# Fitting a minibinder to the edge of an aminoglycoside acetyltransferase

A tryptophan projects from a β-strand near the N terminus of the target, an aminoglycoside N(6')-acetyltransferase type 1 from Aerococcaceae. Around it lie isoleucines, a tyrosine, several glutamines and the acidic start of the chain. The binder is a helical miniprotein of 90 residues. Every structure and every change in binding described here is computed, not measured.

Target sequence: MDEQSFIIWQVGLGSIEDFIEMAGTLFETTTDVLLPEYQELLRREDAVIFVAYEDQRAVGFAQCELRSDYVEGTTTSPVGYLEGIYVKPEYQKQGIAKQLLVQCENWARQMGCQEFGSDCTLDNEASYHFHLAEGFQEVNRLITFTKKL

Starting binder: NKSAKVLEDIETAKEVLEAVRNGLDPEKADGYMNALLASEIFSKEEKARIKEIIDAFKEARKDAGDAPTSKALKLLTELMKLLIEVLKRQ

The predicted pose of the binder on its target:
Amino acid sequence: MDEQSFIIWQVGLGSIEDFIEMAGTLFETTTDVLLPEYQELLRREDAVIFVAYEDQRAVGFAQCELRSDYVEGTTTSPVGYLEGIYVKPEYQKQGIAKQLLVQCENWARQMGCQEFGSDCTLDNEASYHFHLAEGFQEVNRLITFTKKL
Amino acid sequence: NKSAKVLEDIETAKEVLEAVRNGLDPEKADGYMNALLASEIFSKEEKARIKEIIDAFKEARKDAGDAPTSKALKLLTELMKLLIEVLKRQ
Repeated sequence: MDEQSFIIWQVGLGSIEDFIEMAGTLFETTTDVLLPEYQELLRREDAVIFVAYEDQRAVGFAQCELRSDYVEGTTTSPVGYLEGIYVKPEYQKQGIAKQLLVQCENWARQMGCQEFGSDCTLDNEASYHFHLAEGFQEVNRLITFTKKL
Repeated sequence: NKSAKVLEDIETAKEVLEAVRNGLDPEKADGYMNALLASEIFSKEEKARIKEIIDAFKEARKDAGDAPTSKALKLLTELMKLLIEVLKRQ
């Protein structure tokens, strides 16, 4: 662990296949649903995908976007926002998620942001502890409701 | 007992290693290469390999645009391992 052996790369349209299965696992949906969404996202200048590679194998990714709308707990606009972060189980605890987040934060700073936000589900203990360890502060917890009319 | 030059060259190599870990910006690659080639901590053979790797990386990057092709990743992985090995022996 003293010497990191992975490379983090900002990817574009030609590399969707490198991360889309990991994204399907993270967001609990199919790659067929995600493909057109990532094709659109990667044409935008206010979104970025970073992929971590170890020995030329994609082992993790992070998705970061700018948010100009309300983000609870922030006082500036836009803010960087971590939309997702995932590292394959066999590659965890090697500092990969931390470095993926660092790249997202650097990107947000380059885009002029002074604040960075994120969220996780209430039952995701690993993500909750990751956020605290990386310097996020808990702002709120939400229970959301819907009703058909 | 390391000289001031050697200590400076070690710090330069650490900076380049960090840049390699982040995909090595091709617009900065020549500056990084020139700094390593001026260093006293690399052998003549290692400097030649560094130049070959960085030149080939820049070409692989142009051919594939910004995509992390297997060729570009192999070149950066080899450079990363070379830098790590040299730094360990310091």

In the starting model, binder helix 1 meets target Gln4, Ile8 and Gln103. Helix 3, the following loop and helix 4 gather around target Trp9, and helix 4 continues past target Gln56, Ile7 and Ser5. Each trial makes one or two swaps in the binder and is compared with the baseline, the best design up to that point.

## Trial 1: R21L+K88E

Binder Arg21, in helix 1, lies against target Gln4 and hydrogen-bonds to its backbone, while its own backbone pairs with target Ile8. Lys88, in helix 4, only grazes target Glu3. Taken together, R21L+K88E appears to disfavor binding in the model.

Leu21 keeps only the backbone bond, and Glu88 finds no lasting partner. Leucine has no side-chain donor, and the pair removes positive charge beside an acidic segment, so either swap could be responsible.

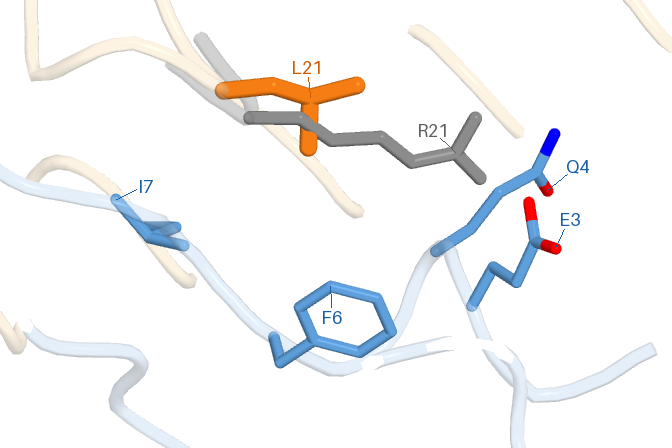
R21L near target Glu3, Gln4, Phe6 and Ile7, with the old side chain gray, the new one orange and target residues blue. The close-ups each come from a single predicted structure, whose polar contacts are dashed; the text follows the consensus of the predictions, so the two can differ.

## Trial 2: R61Q

Binder Arg61, in helix 3, rests against target Trp9. The predicted binding call for R61Q is a gain, and the swap enters the baseline.

Gln61 still touches the tryptophan. Binder Ala67 now reaches target Gly14 and binder Leu76 reaches target Ile7, although a few contacts lapse, including the salt bridge from binder Lys81 to target Asp55. A shorter, neutral side chain may let its neighbors settle more comfortably around the ring.

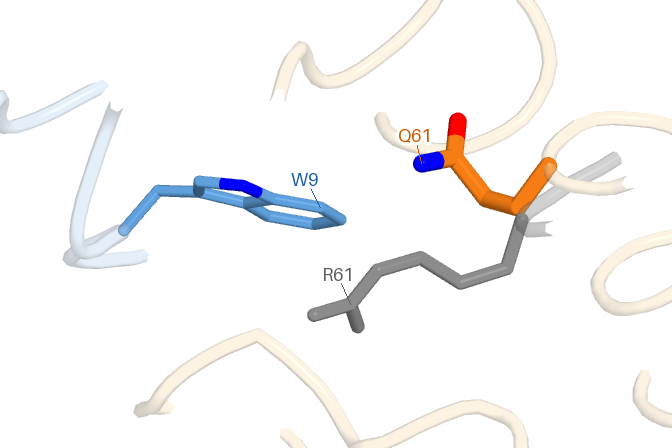
R61Q beside target Trp9.

## Trial 3: F57Y+P68Q

Binder Phe57, in helix 3, contacts target Trp9, and binder Pro68, in the loop, touches both Trp9 and target Tyr53. F57Y+P68Q seems to diminish predicted affinity sharply.

Tyr57 hardly reaches the tryptophan. Gln68 keeps that contact, adds target Val11 and bonds to the backbone of target Gln10, but leaves Tyr53. Binder Gln61 and Asp66 also lose their hold on Trp9, suggesting that the pair disturbs the whole enclosure.

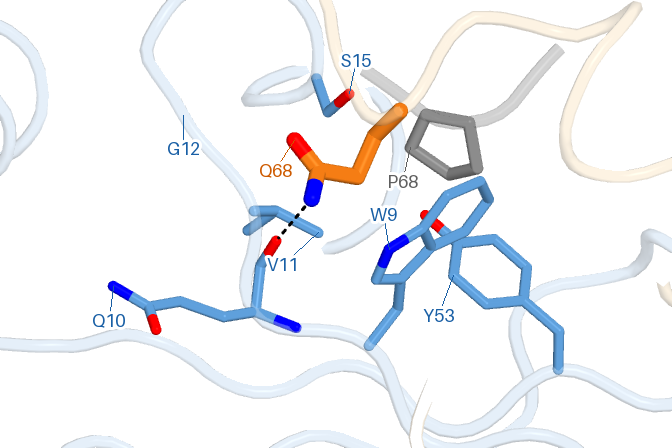
P68Q among target Trp9, Gln10, Val11 and Tyr53.

## Trial 4: L73A

Binder Leu73, in helix 4, sits among target Trp9, Tyr53 and Gln56. Taken on its own, L73A appears to disfavor binding strongly in the model.

The variant cannot be placed reliably on the target, so its contacts are unknown. Cutting leucine back to a methyl group probably empties a hydrophobic space between the aromatic rings.

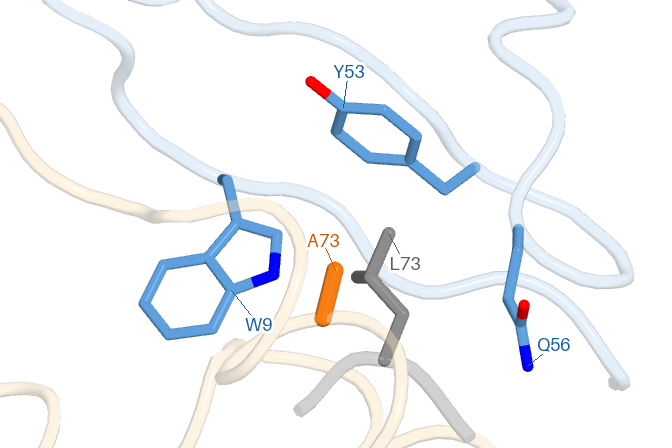
L73A with target Trp9, Tyr53 and Gln56.

## Trial 5: E18K+L73F

Binder Glu18, in helix 1, brushes target Gln103, while binder Leu73 occupies its niche by target Trp9, Tyr53 and Gln56. The predicted call for E18K+L73F is a large loss.

Again no dependable complex emerges. Phenylalanine may be too broad for a space that alanine underfills, but the charge reversal at position 18 could also contribute.

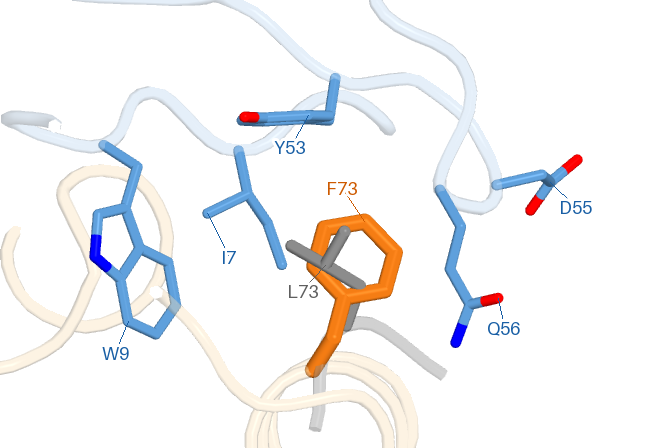
L73F near target Ile7, Trp9, Tyr53 and Gln56.

## Trial 6: P68G+K74R

Binder Pro68 bridges target Trp9 and Tyr53, and binder Lys74, in helix 4, leans on target Gln56. P68G+K74R seems to cut predicted affinity severely.

Arg74 preserves the Gln56 contact, but Gly68 has no stable partner, and the loop residues Asp66 and Ala67 lose their contacts with target Trp9 and Gly14. Glycine removes both proline's nonpolar ring and its backbone restraint, which makes it the likelier cause.

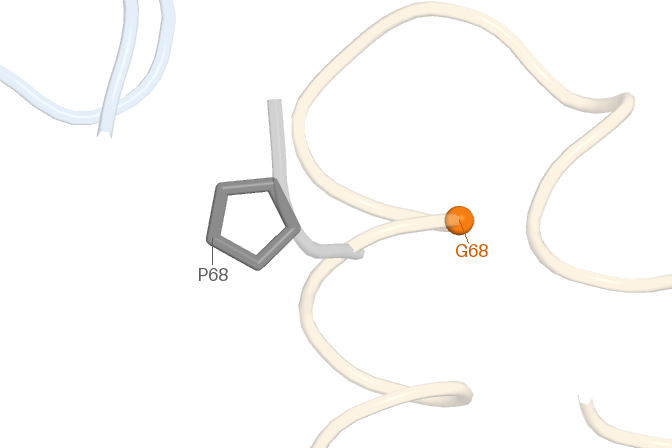
P68G, with the old binder laid onto the new pose and no target residue close enough to be drawn.

## Trial 7: N22Y+Q61L

Binder Asn22, in helix 1, hydrogen-bonds to target Gln103, and binder Gln61 touches target Trp9. As a pair, N22Y+Q61L appears to disfavor modelled binding.

Tyr22 covers target Ile8 and Gln103 and bonds to target Gln99 instead, while Leu61 stays against Trp9. The backbone hydrogen bond between binder Asp66 and Trp9 disappears. The added nonpolar surface may not repay the lost polar bonds, though the swaps cannot be judged separately.

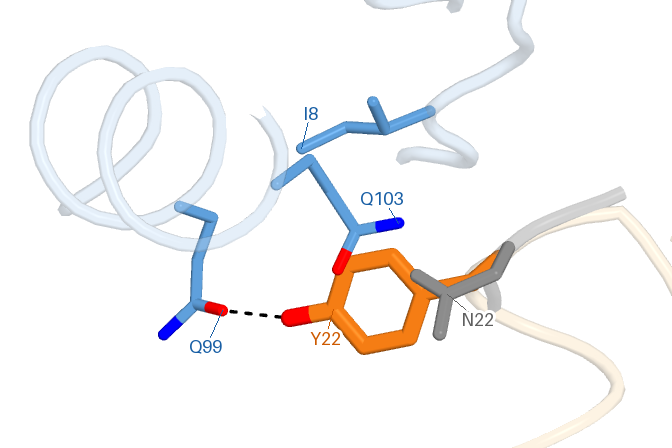
N22Y beside target Ile8, Gln99 and Gln103.

## Trial 8: A67I+P68I

In the binder loop, Ala67 touches target Gly14, and Pro68 lies on target Trp9 and Tyr53. The computed binding call for A67I+P68I is a large loss.

The model offers no trustworthy arrangement of the two proteins. Adjacent β-branched residues may crowd the loop or change its shape, so hydrophobicity alone seems insufficient here.

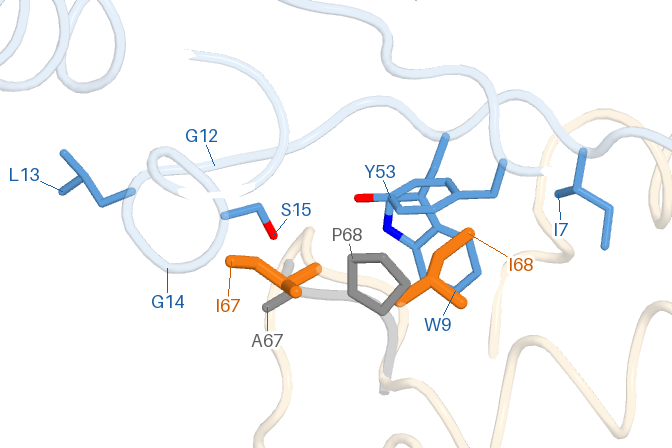
A67I+P68I, laid onto the earlier design's pose, near target Trp9, Gly14, Ser15 and Tyr53.

## Trial 9: R21N+M80K

In this baseline, binder Arg21 bonds to the backbone of target Asp2 and lies along target Gln4. Binder Met80, in helix 4, contacts target Ser5. R21N+M80K seems to diminish predicted affinity.

Asn21 retains only the backbone pairing with target Ile8. Lys80 leaves Ser5 and bonds to the backbones of target Gln4 and Phe6. Asparagine probably lacks arginine's reach, and lysine may pay more to shed water than its new bonds return.

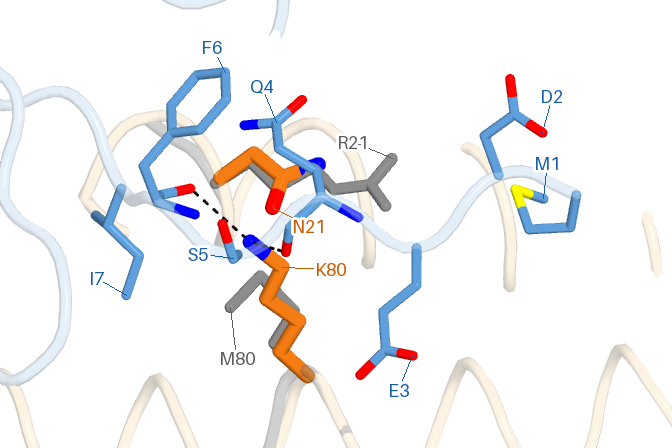
R21N+M80K along target residues Met1 to Ile7.

## Trial 10: N22T+K71E

Binder Asn22 bonds to target Gln103, whereas binder Lys71, in helix 4, has no regular contact with the target. Taken together, N22T+K71E appears to favor modelled binding, and both swaps are carried forward.

Thr22 only skims target Ile8 and Gln103, and Glu71 stays clear of the target. Binder Arg21 gains a salt bridge to target Asp2, which may help, but the swapped residues' own contacts do not explain the result.

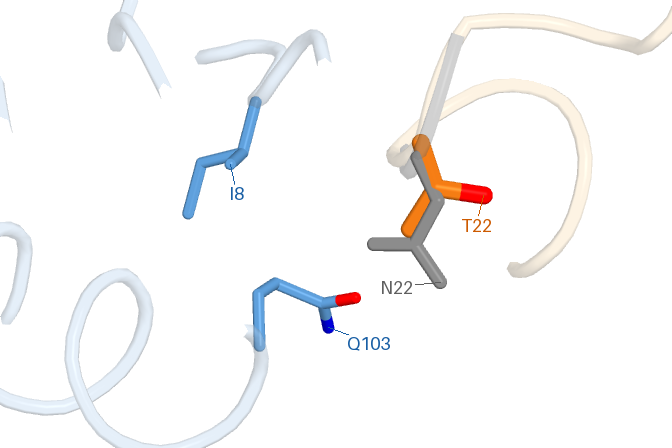
N22T beside target Ile8 and Gln103.

## Trial 11: L17F+D66E

Binder Leu17, in helix 1, lightly touches target Met1, and binder Asp66, in the loop, now rests against target Gly12. The predicted call for L17F+D66E is a loss.

Phe17 makes fuller contact with Met1, but Glu66 merely skims target Trp9 through Gly12, and binder Arg21 leaves target Gln4. The longer acid may fit the loop less closely, and covering a chain terminus may be worth little.

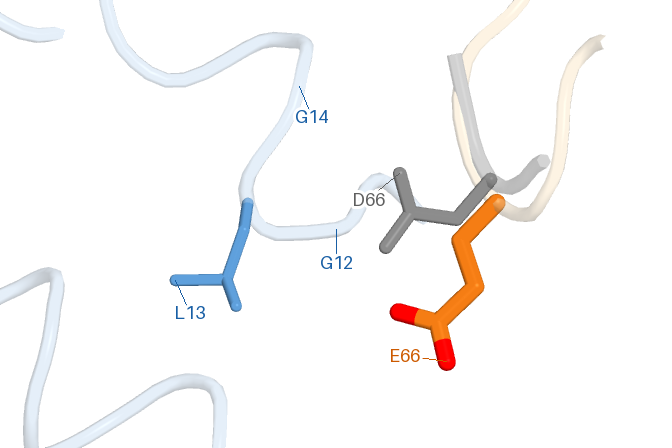
D66E near target Gly12, Leu13 and Gly14.

## Trial 12: T22F

Binder Thr22 makes glancing contact with target Ile8 and Gln103. T22F seems to lower predicted affinity.

Phe22 presses against both, while neighboring Arg21 trades its salt bridge with target Asp2 for a bond to the backbone of target Phe6. As with tyrosine earlier, a ring here adds contact without a predicted benefit, perhaps because its bulk shifts helix 1.

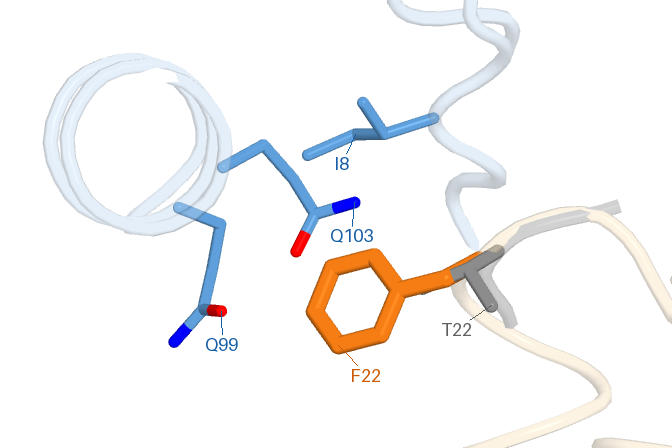
T22F with target Ile8, Gln99 and Gln103.

## Trial 13: P68R+L87V

Binder Pro68 contacts target Trp9 and Tyr53, and binder Leu87, late in helix 4, contacts target Met1. In combination, P68R+L87V appears to disfavor modelled binding heavily.

Neither new residue keeps a steady partner. Binder Phe57 and Gln61 come away from Trp9, and binder Arg21 loses its salt bridge to target Asp2. A long, charged arginine probably cannot stand in for the compact proline, although Val87 may share the cost.

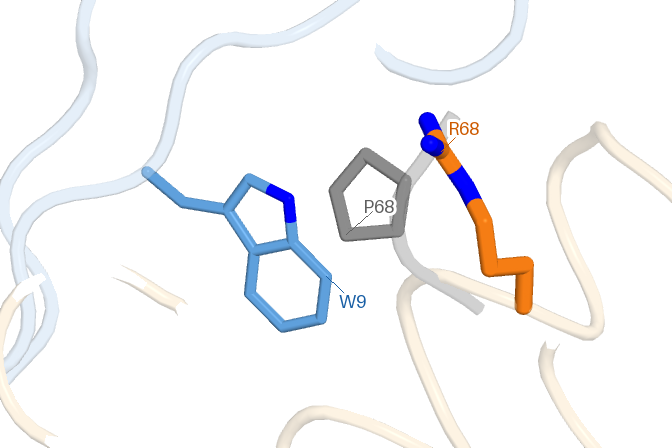
P68R near target Trp9, with the old binder laid onto the new pose.

## Trial 14: K88N

Binder Lys88 forms a salt bridge with target Glu3 in this baseline. The predicted call for K88N is no change, and lysine is kept.

Asn88 hydrogen-bonds to Glu3 and touches target Met1. An ion pair at the rim competes with water, so a neutral polar contact plausibly serves about as well.

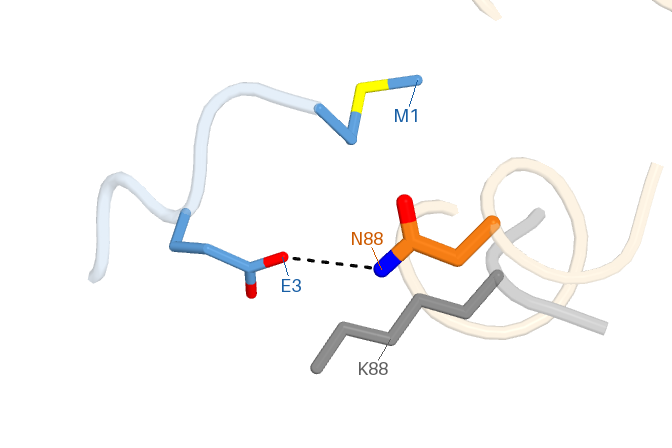
K88N beside target Met1 and Glu3.

## Trial 15: S70I+M80Q

Binder Ser70, early in helix 4, just reaches target Gln56, and binder Met80 lies against target Ser5. S70I+M80Q seems to diminish predicted affinity.

Ile70 settles against Gln56, and Gln80 touches target Ser5 and Ile7 and bonds to the backbone of target Phe6. However, binder Leu73 moves off target Trp9, binder Arg21 leaves target Gln4, and the Lys88 salt bridge breaks. The local gains may come at the expense of the wider fit.

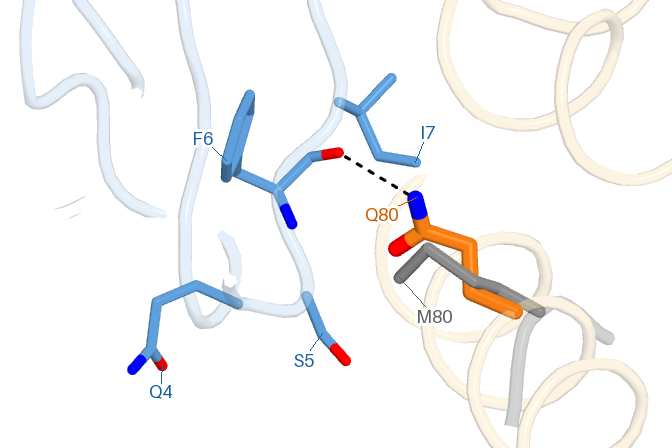
M80Q with target Gln4, Ser5, Phe6 and Ile7.

## Trial 16: K14Y+L76V

Binder Lys14, in helix 1, is in marginal contact with target Met1, and binder Leu76, in helix 4, meets target Ile7. Taken together, K14Y+L76V appears to disfavor binding in the model.

Tyr14 finds no consistent partner. Val76 still touches Ile7, but binder Gln61 loses target Trp9. Valine is shorter than leucine and less suited to a helix, so it may loosen this region, though its effect is not isolated.

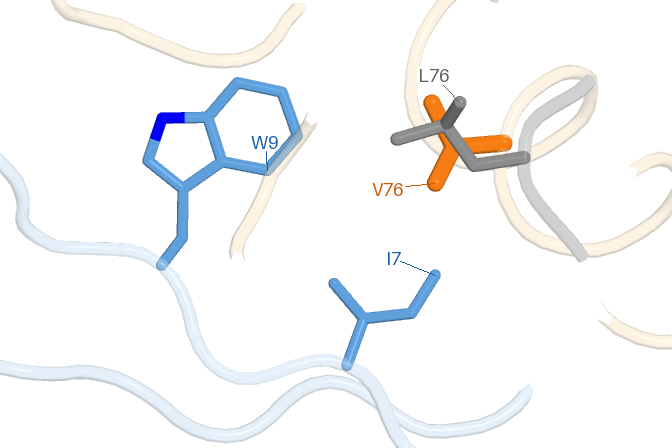
L76V near target Ile7 and Trp9.

## Trial 17: L17K+T22N

Binder Leu17 grazes target Met1, and binder Thr22 grazes target Ile8 and Gln103. The predicted call for L17K+T22N is a gain, and both swaps join the baseline, returning position 22 to asparagine.

Lys17 forms a salt bridge with target Glu3. Binder Arg21 switches from target Asp2 to the same glutamate and bonds to the backbone of target Phe6. Binder Asn22 and Glu18 both hydrogen-bond to target Gln103. Helix 1 now seems well matched in charge and polarity, but neither swap can claim the gain alone.

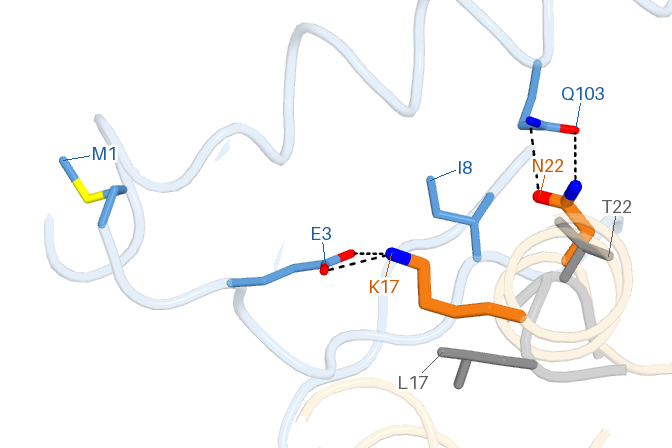
L17K+T22N with target Met1, Glu3, Ile8 and Gln103.

## Trial 18: P68N

Binder Pro68 still spans target Trp9 and Tyr53. P68N seems to diminish predicted affinity greatly.

Asn68 touches Trp9 and bonds to the backbone of target Gln10, but abandons Tyr53. Binder Phe57 and Gln61 lose the tryptophan, and binder Glu18 leaves target Gln103 and sits near the like-charged target Glu3. This single swap shows that replacing the proline can be costly by itself, probably because its ring both shapes the loop and fits the aromatic pair.

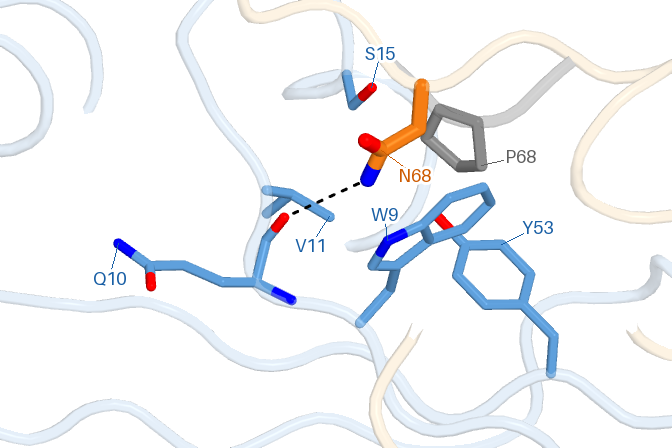
P68N among target Trp9, Gln10, Val11 and Tyr53.

## What the target wants from a binder

The best design comes from trial 17 and differs from the start by L17K+R61Q+K71E. It is predicted to bind far better than the starting binder, and its interface is modelled with confidence.

Final binder: NKSAKVLEDIETAKEVKEAVRNGLDPEKADGYMNALLASEIFSKEEKARIKEIIDAFKEAQKDAGDAPTSEALKLLTELMKLLIEVLKRQ

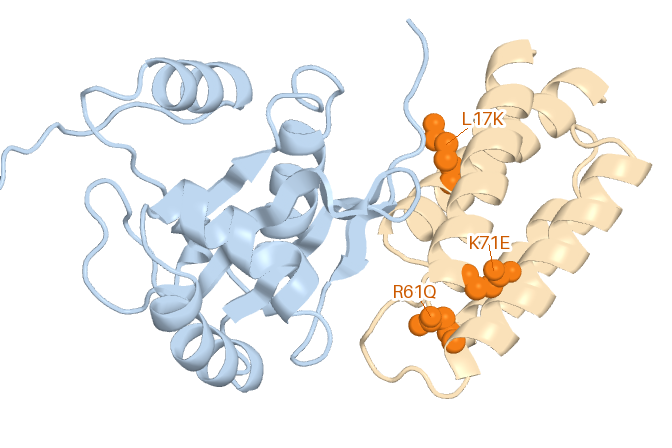
The whole final complex, with the target pale blue, the binder pale orange and the side chains that differ from the start as orange spheres.

The predictions favor a close fit around target Trp9, Tyr53 and Ile7. The best-supported requirements are proline at binder position 68 and a medium-sized aliphatic residue, leucine, at 73. Glutamine is preferred to arginine at 61. Binder Phe57, Asp66, Leu76 and Met80 are worth keeping, although each was changed only alongside another swap.

Toward the target's acidic N terminus, the predictions favor long, positive side chains at binder positions 17 and 21, while position 88 accepts lysine or asparagine. Facing target Gln103, position 22 does best with a small polar residue. Binder Glu71 is retained without a demonstrated role.

The models argue against replacing the loop proline, shrinking or probably enlarging Leu73, shortening Arg21, and placing an aromatic ring at 22. An extra local contact is a poor guide on this surface, since several variants gain one and are still predicted to bind less well.